# Mutational analysis of a nanobody against a BrnT family toxin

The nanobody covered a surface of a bacterial BrnT family toxin formed by the N-terminal segment, a helix with its following loop, and neighbouring strands. This surface mixed aromatic and aliphatic side chains with several glutamates. All structures and outcomes below were computed predictions, and none was measured in a laboratory.

Target sequence: MELVFEWDPEKERENIEKHGVDFEAAERIFFDYCRMERYDDDSSEDEDRWQTMGEFDDVLFVVFTERGNAIRIISARIAEPFERRIYYGNSETHGWQRVNP

Starting nanobody: QVQLVESGGGLVQAGGSLRLSCAASGYTSSISPTGWYRQAPGKERELVAGILVSSGLTYYADSVKGRFTISRDNAKNTVYLQMNSLKPEDTAVYYCAALVSSSGGYMYWGQGTQVTVSS

In silico complex, binder last:
Amino acid sequence: MELVFEWDPEKERENIEKHGVDFEAAERIFFDYCRMERYDDDSSEDEDRWQTMGEFDDVLFVVFTERGNAIRIISARIAEPFERRIYYGNSETHGWQRVNP
Amino acid sequence: QVQLVESGGGLVQAGGSLRLSCAASGYTSSISPTGWYRQAPGKERELVAGILVSSGLTYYADSVKGRFTISRDNAKNTVYLQMNSLKPEDTAVYYCAALVSSSGGYMYWGQGTQVTVSS
């Protein structure tokens, strides 16, 4: 099964209104070789949620969950300055791991 | 064991063209190639082009837009990269990759094929 992306269109509309980022932009960061991810302990309930950062034009911060062979995008925003420093840094800190170490 | 196998690399003069192919072999078939990456000596591996099997959406690095085209043959489970108007800076090892759903998308990698563009 190949990887597919999905999302709730109403959540995307709210995300665009609040953050100015659509979920196609969020999808693109999954192709970033330097992408990093971190498990979201605080938001995980009945299903695991993950945080990820990757660059396509801007460094984005994306929250997602996995459902079978799908990545379901929950929210997306431009990374804050502290997060950008982690993304461009040479070491994995604050629970972040590179997907291609 | 799934293997991604690249082919089509070689030596070519600037302005020339090459077509790379990537096929999934072995125990098949739940792993589909979705992208091409490249790595020049002393540089980090970078995305060249990606394609999603289900949607057909494509993504390209700015440095190759208009010159490279990614495509897919679903019947053969094969992804292609047509490289036109090649430049010496395109010289690199080109890797095929597949994104799979596991902790946000694991990458399975091919062994790479060398592309060398002489001036």

Residues were numbered sequentially along each chain, without an antibody numbering scheme. Every mutation was made in the binder, and each mutant was compared with the reference, the leading design at that point, beginning with the starting nanobody.

## 1. Positions 52 and 102

Leucine 52 in CDR2 was changed to phenylalanine, and serine 102 in CDR3 to glutamate. The leucine had rested against target Phe5, Glu27 and Phe31, and the serine had made a backbone hydrogen bond to target Glu66. Carrying both mutations, the binder was predicted to bind far less readily. No reliable arrangement emerged. Repulsion from target Glu66 was plausible, but neither mutation was isolated.

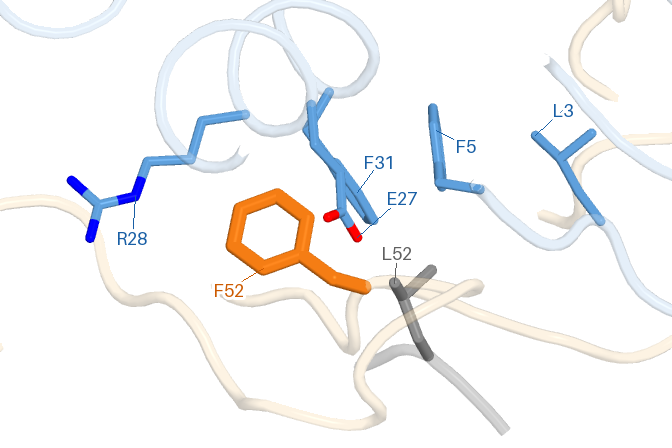
Leucine 52 to phenylalanine, overlaid on the earlier pose near target Phe5, Glu27 and Phe31, with the old side chain gray, the new one orange and target residues blue. In every panel, a dashed line is a polar contact in that particular model; the description keeps to bonds found in a majority of the models.

## 2. Positions 99 and 101

In CDR3, leucine 99, which lay against target Leu3 and Phe31, became arginine. Serine 101, which grazed target Leu3, Glu66, Gly68 and Ala70, became lysine. There was reason to expect much weaker binding. The binder could not be placed with confidence, possibly because a charge had entered a hydrophobic contact.

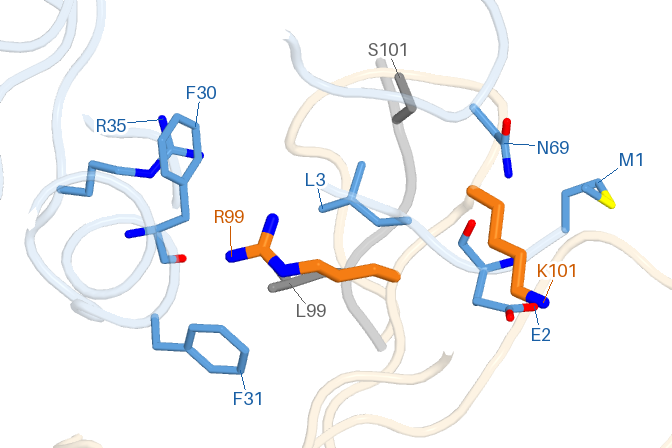
Leucine 99 to arginine and serine 101 to lysine, overlaid on the earlier pose near target Leu3, Phe30 and Phe31.

## 3. Positions 50 and 51

Glycine 50 was changed to serine and isoleucine 51 to tyrosine. Both CDR2 residues had only brushed target Phe31. With these applied, predicted binding was reduced. Both contacts stayed marginal, while binder Tyr59 exchanged target Phe31 for Phe56 and binder Ser30 gained packing against target Met1. The added bulk may have disturbed CDR2.

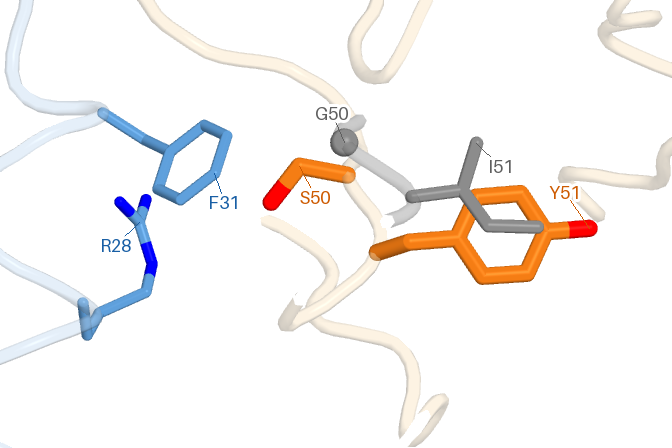
Glycine 50 to serine and isoleucine 51 to tyrosine, beside target Arg28 and Phe31.

## 4. Positions 52 and 99

Leucine 52 became lysine and leucine 99 became phenylalanine. Both had contacted target Phe31, the former also meeting Phe5 and Glu27 and the latter Leu3. This binder was predicted to engage the target far less readily, and its position was uncertain. A buried charge at 52 or crowding at 99 could have been responsible.

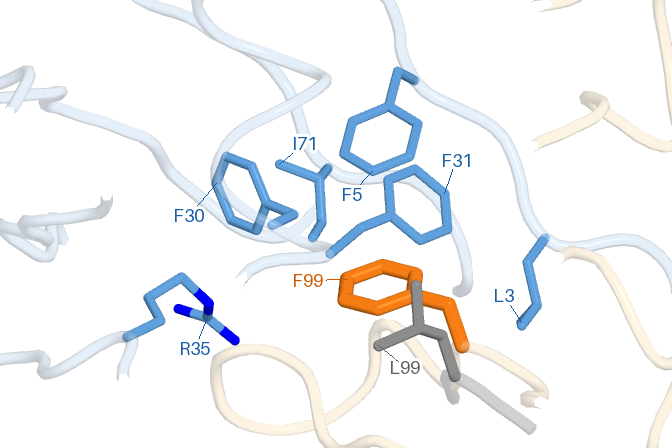
Leucine 99 to phenylalanine, among target Leu3, Phe5, Phe30 and Phe31.

## 5. Positions 59 and 104

Tyrosine 59 in CDR2, which hydrogen-bonded to target Glu27 and lay against Arg28 and Phe31, became tryptophan. Glycine 104 in CDR3, whose backbone bonded to target Glu66, became histidine. Binding was expected to be neither stronger nor weaker, and the reference stayed. The tryptophan traded the tyrosine's contacts for target Phe56. The histidine hydrogen-bonded to target Arg35, Glu37 and Glu66 and reached Trp50 and Phe64, so gains and losses may have cancelled.

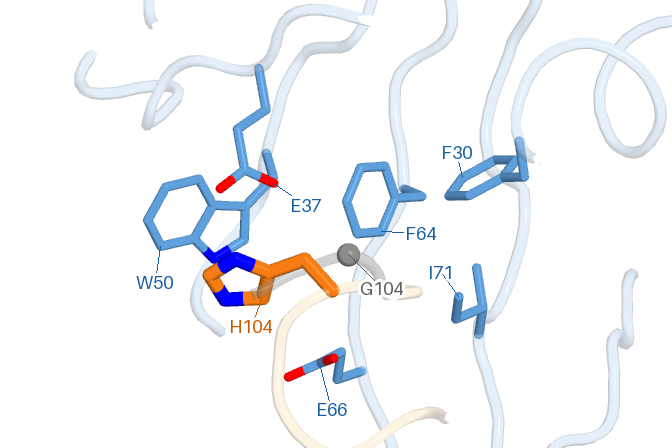
Glycine 104 to histidine, near target Glu37, Trp50, Phe64 and Glu66.

## 6. Position 100

Valine 100 in CDR3, in glancing contact with target Leu3, was changed to alanine. With this mutation, computed binding was reduced. The alanine still grazed target Leu3. Binder Tyr37 lost its packing against target Tyr33, but that had also happened harmlessly in mutant 5, so the contacts did not explain the result.

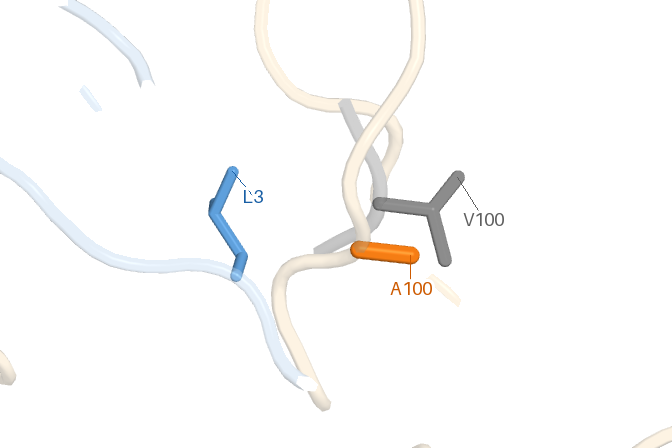
Valine 100 to alanine, beside target Leu3.

## 7. Positions 51 and 99

Isoleucine 51, at the edge of target Phe31, became tryptophan, and leucine 99, against target Leu3 and Phe31, became lysine. The binder was predicted to bind far less readily. No dependable complex was obtained. Lysine probably suited the nonpolar patch poorly, although the bulky tryptophan may have contributed.

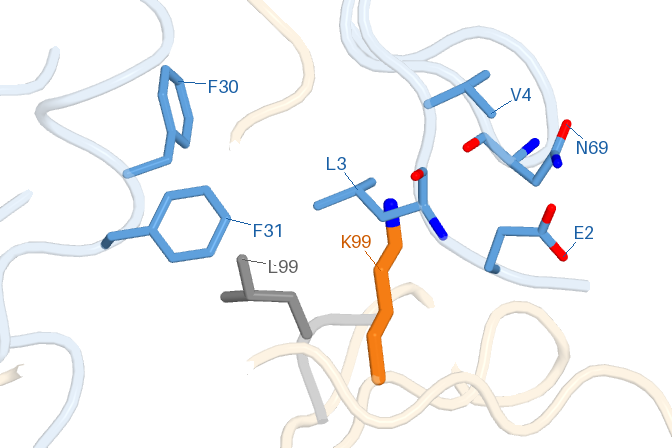
Leucine 99 to lysine, overlaid on the earlier pose near target Leu3, Phe30 and Phe31.

## 8. Position 103

Serine 103 in CDR3, which made a backbone hydrogen bond to target Glu66, was changed to glycine. There was reason to expect essentially unchanged binding, and the mutation was not adopted. Glycine kept the bond, suggesting that the serine side chain added little.

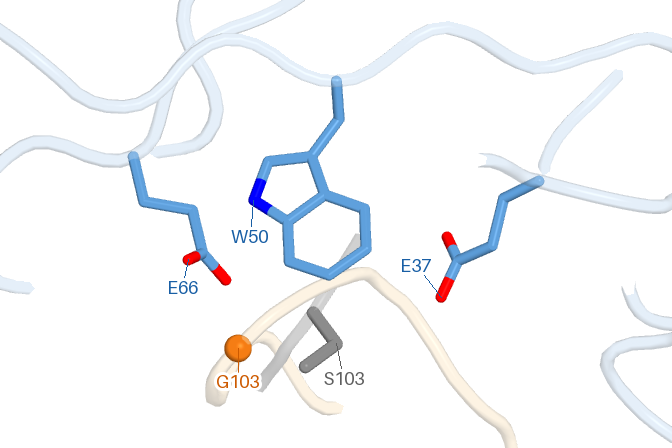
Serine 103 to glycine, near target Glu37, Trp50 and Glu66.

## 9. Position 99

Leucine 99, the neighbour of target Leu3 and Phe31, was changed on its own to proline. Predicted binding was greatly reduced, and the binder had no well-defined placement. Proline has a shorter reach and restricts the backbone, so it probably could not reproduce the leucine's fit.

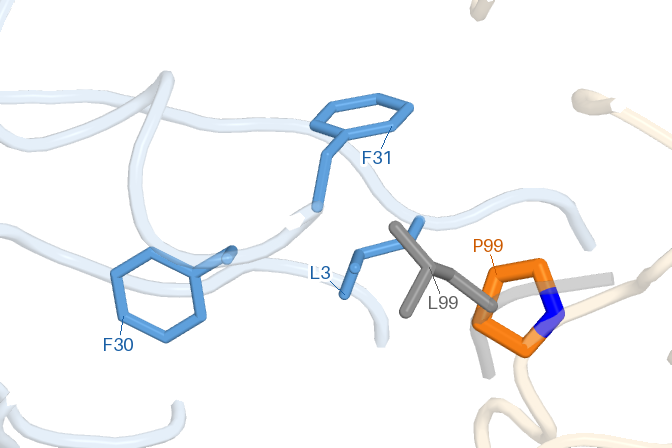
Leucine 99 to proline, overlaid on the earlier pose near target Leu3, Phe30 and Phe31.

## 10. Positions 52 and 57

In CDR2, leucine 52, against target Phe5, Glu27 and Phe31, became phenylalanine, and leucine 57, which skimmed target Glu27, became arginine. The binder was now predicted to bind more readily and became the reference.

Phenylalanine kept the leucine's partners, offering a ring to an aromatic patch. Arginine formed salt bridges with Glu24 and Glu27 on the target helix, and binder Tyr59 gained a hydrogen bond to the backbone of target Glu24. The credit could not be divided, but this tolerance of phenylalanine cast suspicion on the glutamate in mutant 1.

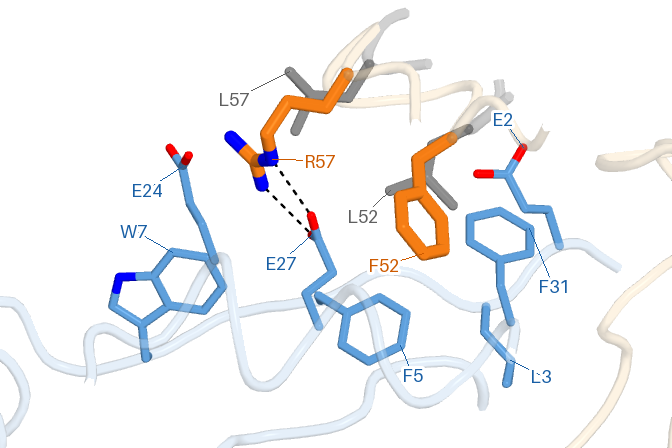
Leucine 52 to phenylalanine and leucine 57 to arginine, with target Phe5, Glu24, Glu27 and Phe31.

## 11. Positions 57 and 99

Arginine 57, paired with target Glu24 and Glu27, became lysine, and leucine 99, against target Leu3, became valine. Much weaker binding was expected. The salt bridges and the Leu3 contact survived, but position 57 no longer packed against target Glu24, and binder Tyr59 lost its bond to that residue. Charge and hydrophobicity were apparently insufficient without the right shapes.

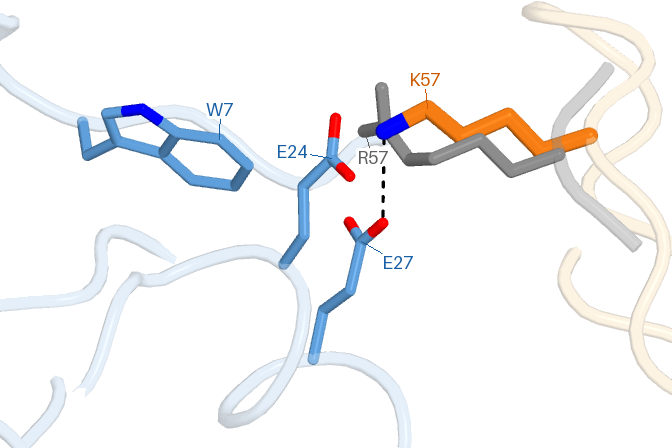
Arginine 57 to lysine, near target Trp7, Glu24 and Glu27.

## 12. Position 101

Serine 101, which lightly touched target Leu3 and Glu66, was changed to arginine. With this applied, predicted binding was enhanced, and the mutant became the reference. Arginine lay along target Leu3, Phe64 and Ile71 and formed salt bridges with Glu37 and Glu66. Its long stem and charged tip seemed to suit this mixed surface, outweighing the lost backbone bond from binder Ser103 to target Glu66.

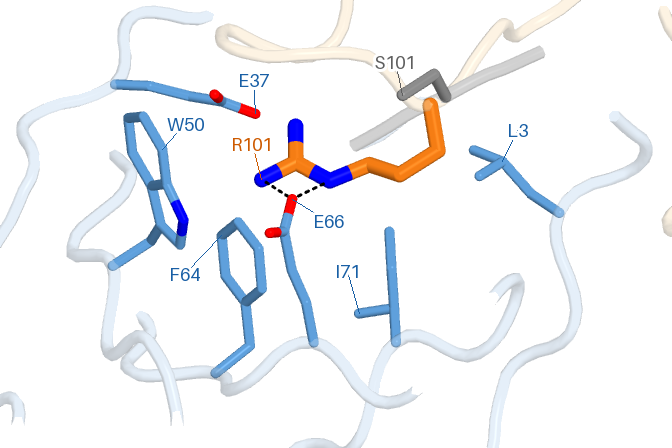
Serine 101 to arginine, among target Leu3, Glu37, Phe64, Glu66 and Ile71.

## 13. Positions 52 and 57

Phenylalanine 52, against target Phe5, Glu27 and Phe31, became tryptophan, and arginine 57, bridging to target Glu24 and Glu27, became lysine. The binder was predicted to bind less readily. Its pose shifted: tryptophan met target Arg28, Phe31 and Phe56, lysine found no lasting partner, and binder Arg101 lost target Glu37 and Phe64. Because lysine had kept its salt bridges in mutant 11, the larger ring may have driven the shift.

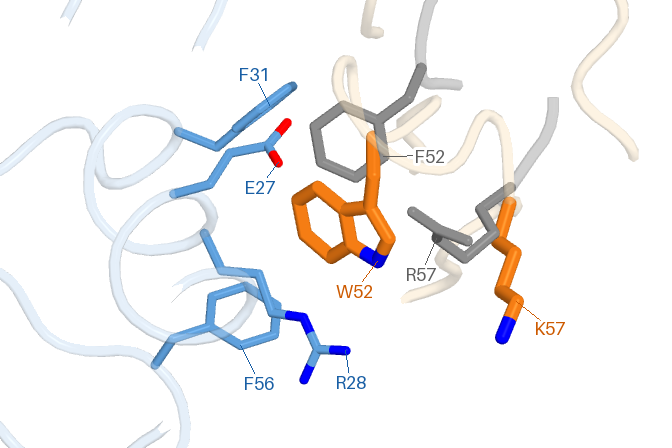
Phenylalanine 52 to tryptophan and arginine 57 to lysine, with the old binder overlaid on the new pose near target Glu27, Arg28, Phe31 and Phe56.

## 14. Positions 51 and 99

Isoleucine 51, marginally touching target Phe31, became threonine, and leucine 99, against target Leu3 and Phe31, became glycine. There was reason to expect far weaker binding. The model settled on no convincing complex. Removing the leucine side chain probably left a hydrophobic gap, though the threonine's share was unknown.

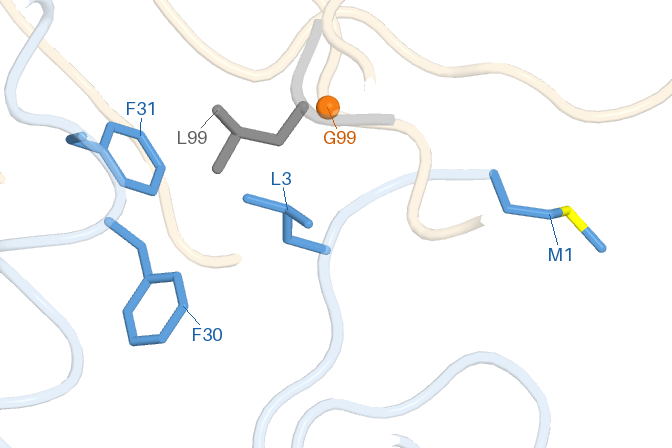
Leucine 99 to glycine, near target Leu3, Phe30 and Phe31.

## 15. Positions 54 and 105

Serine 54 in CDR2, which grazed target Val4, became alanine. Glycine 105 in CDR3, loosely adjoining target Arg35, Glu37 and Val99, became valine. With both applied, computed binding was enhanced, and this mutant became the reference.

Alanine settled against target Val4 and made a backbone hydrogen bond to Glu2. Valine contacted target Phe30, Phe64 and Ile71, with backbone bonds to Arg35 and Glu37. Binder Arg101 gave up target Glu37 and Phe64 but bonded to the Gly68 backbone. Both small nonpolar side chains plausibly filled unused space, though neither was tested alone.

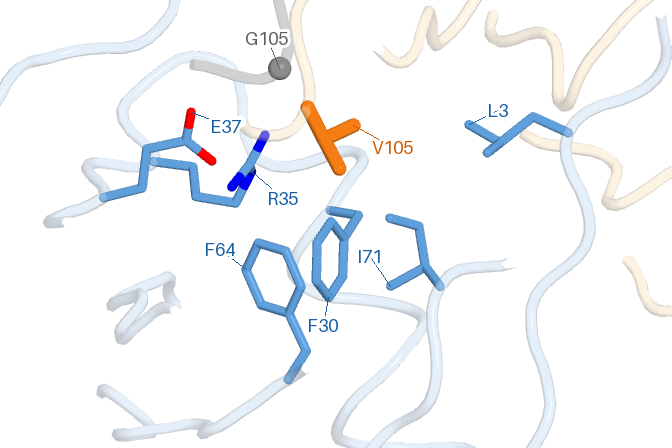
Glycine 105 to valine, among target Phe30, Arg35, Glu37, Phe64 and Ile71.

## 16. Positions 32 and 103

Serine 32 in CDR1, hydrogen-bonded to the backbone of target Leu3, became leucine. Serine 103, just touching target Glu37, Trp50 and Glu66, became arginine. The binder was predicted to bind less readily. Leucine made no stable contact, and binder Pro33 lost target Leu3 and Phe5. Arginine lay against target Trp50 without forming a salt bridge, which probably could not offset the loosened CDR1.

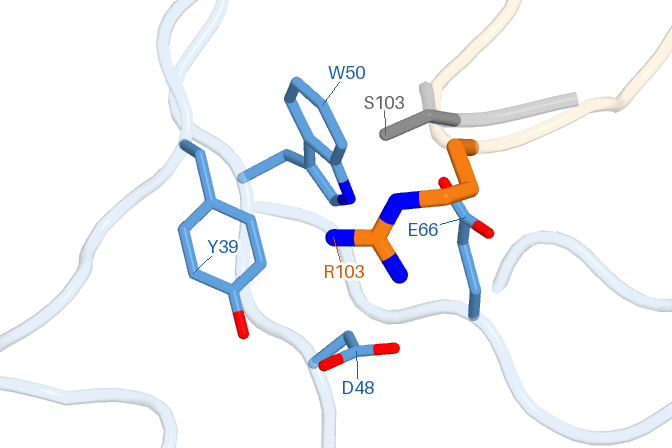
Serine 103 to arginine, near target Tyr39, Asp48, Trp50 and Glu66.

## The final design and the target's preferences

Mutant 15 was the best design overall, with a confidently modelled interface and much stronger predicted binding than the starting nanobody. It carried Phe52, Ala54, Arg57, Arg101 and Val105.

Final sequence: QVQLVESGGGLVQAGGSLRLSCAASGYTSSISPTGWYRQAPGKERELVAGIFVASGRTYYADSVKGRFTISRDNAKNTVYLQMNSLKPEDTAVYYCAALVRSSGVYMYWGQGTQVTVSS

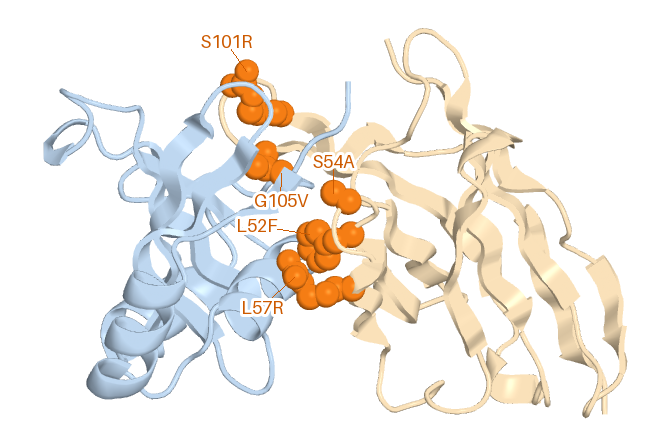
The final complex, with the target pale blue, the binder pale orange and side chains that differ from the start as orange spheres.

The predictions favored close-fitting hydrophobic side chains over target Leu3, Phe5, Phe30 and Phe31, supplied by binder Pro33, Phe52, Leu99 and Val105, with Ala54 against target Val4. Around this core they favored arginine at binder position 57, facing target Glu24 and Glu27, and at 101, facing target Glu66. Binder Ser32 and Tyr59 added hydrogen bonds, while framework residues Tyr37, Arg45, Leu47 and Trp109 covered target Phe31 and Tyr33.

Above all, the predictions argued against replacing binder Leu99: every mutant that did so fared far worse, although only proline was tested alone. Shortening binder Val100 was also unfavorable. On the less certain evidence of paired mutations, the binder changes to avoid were bulky rings at 51, lysine or tryptophan at 52, lysine at 57, leucine at 32, and glutamate at 102 beside the target's Glu66.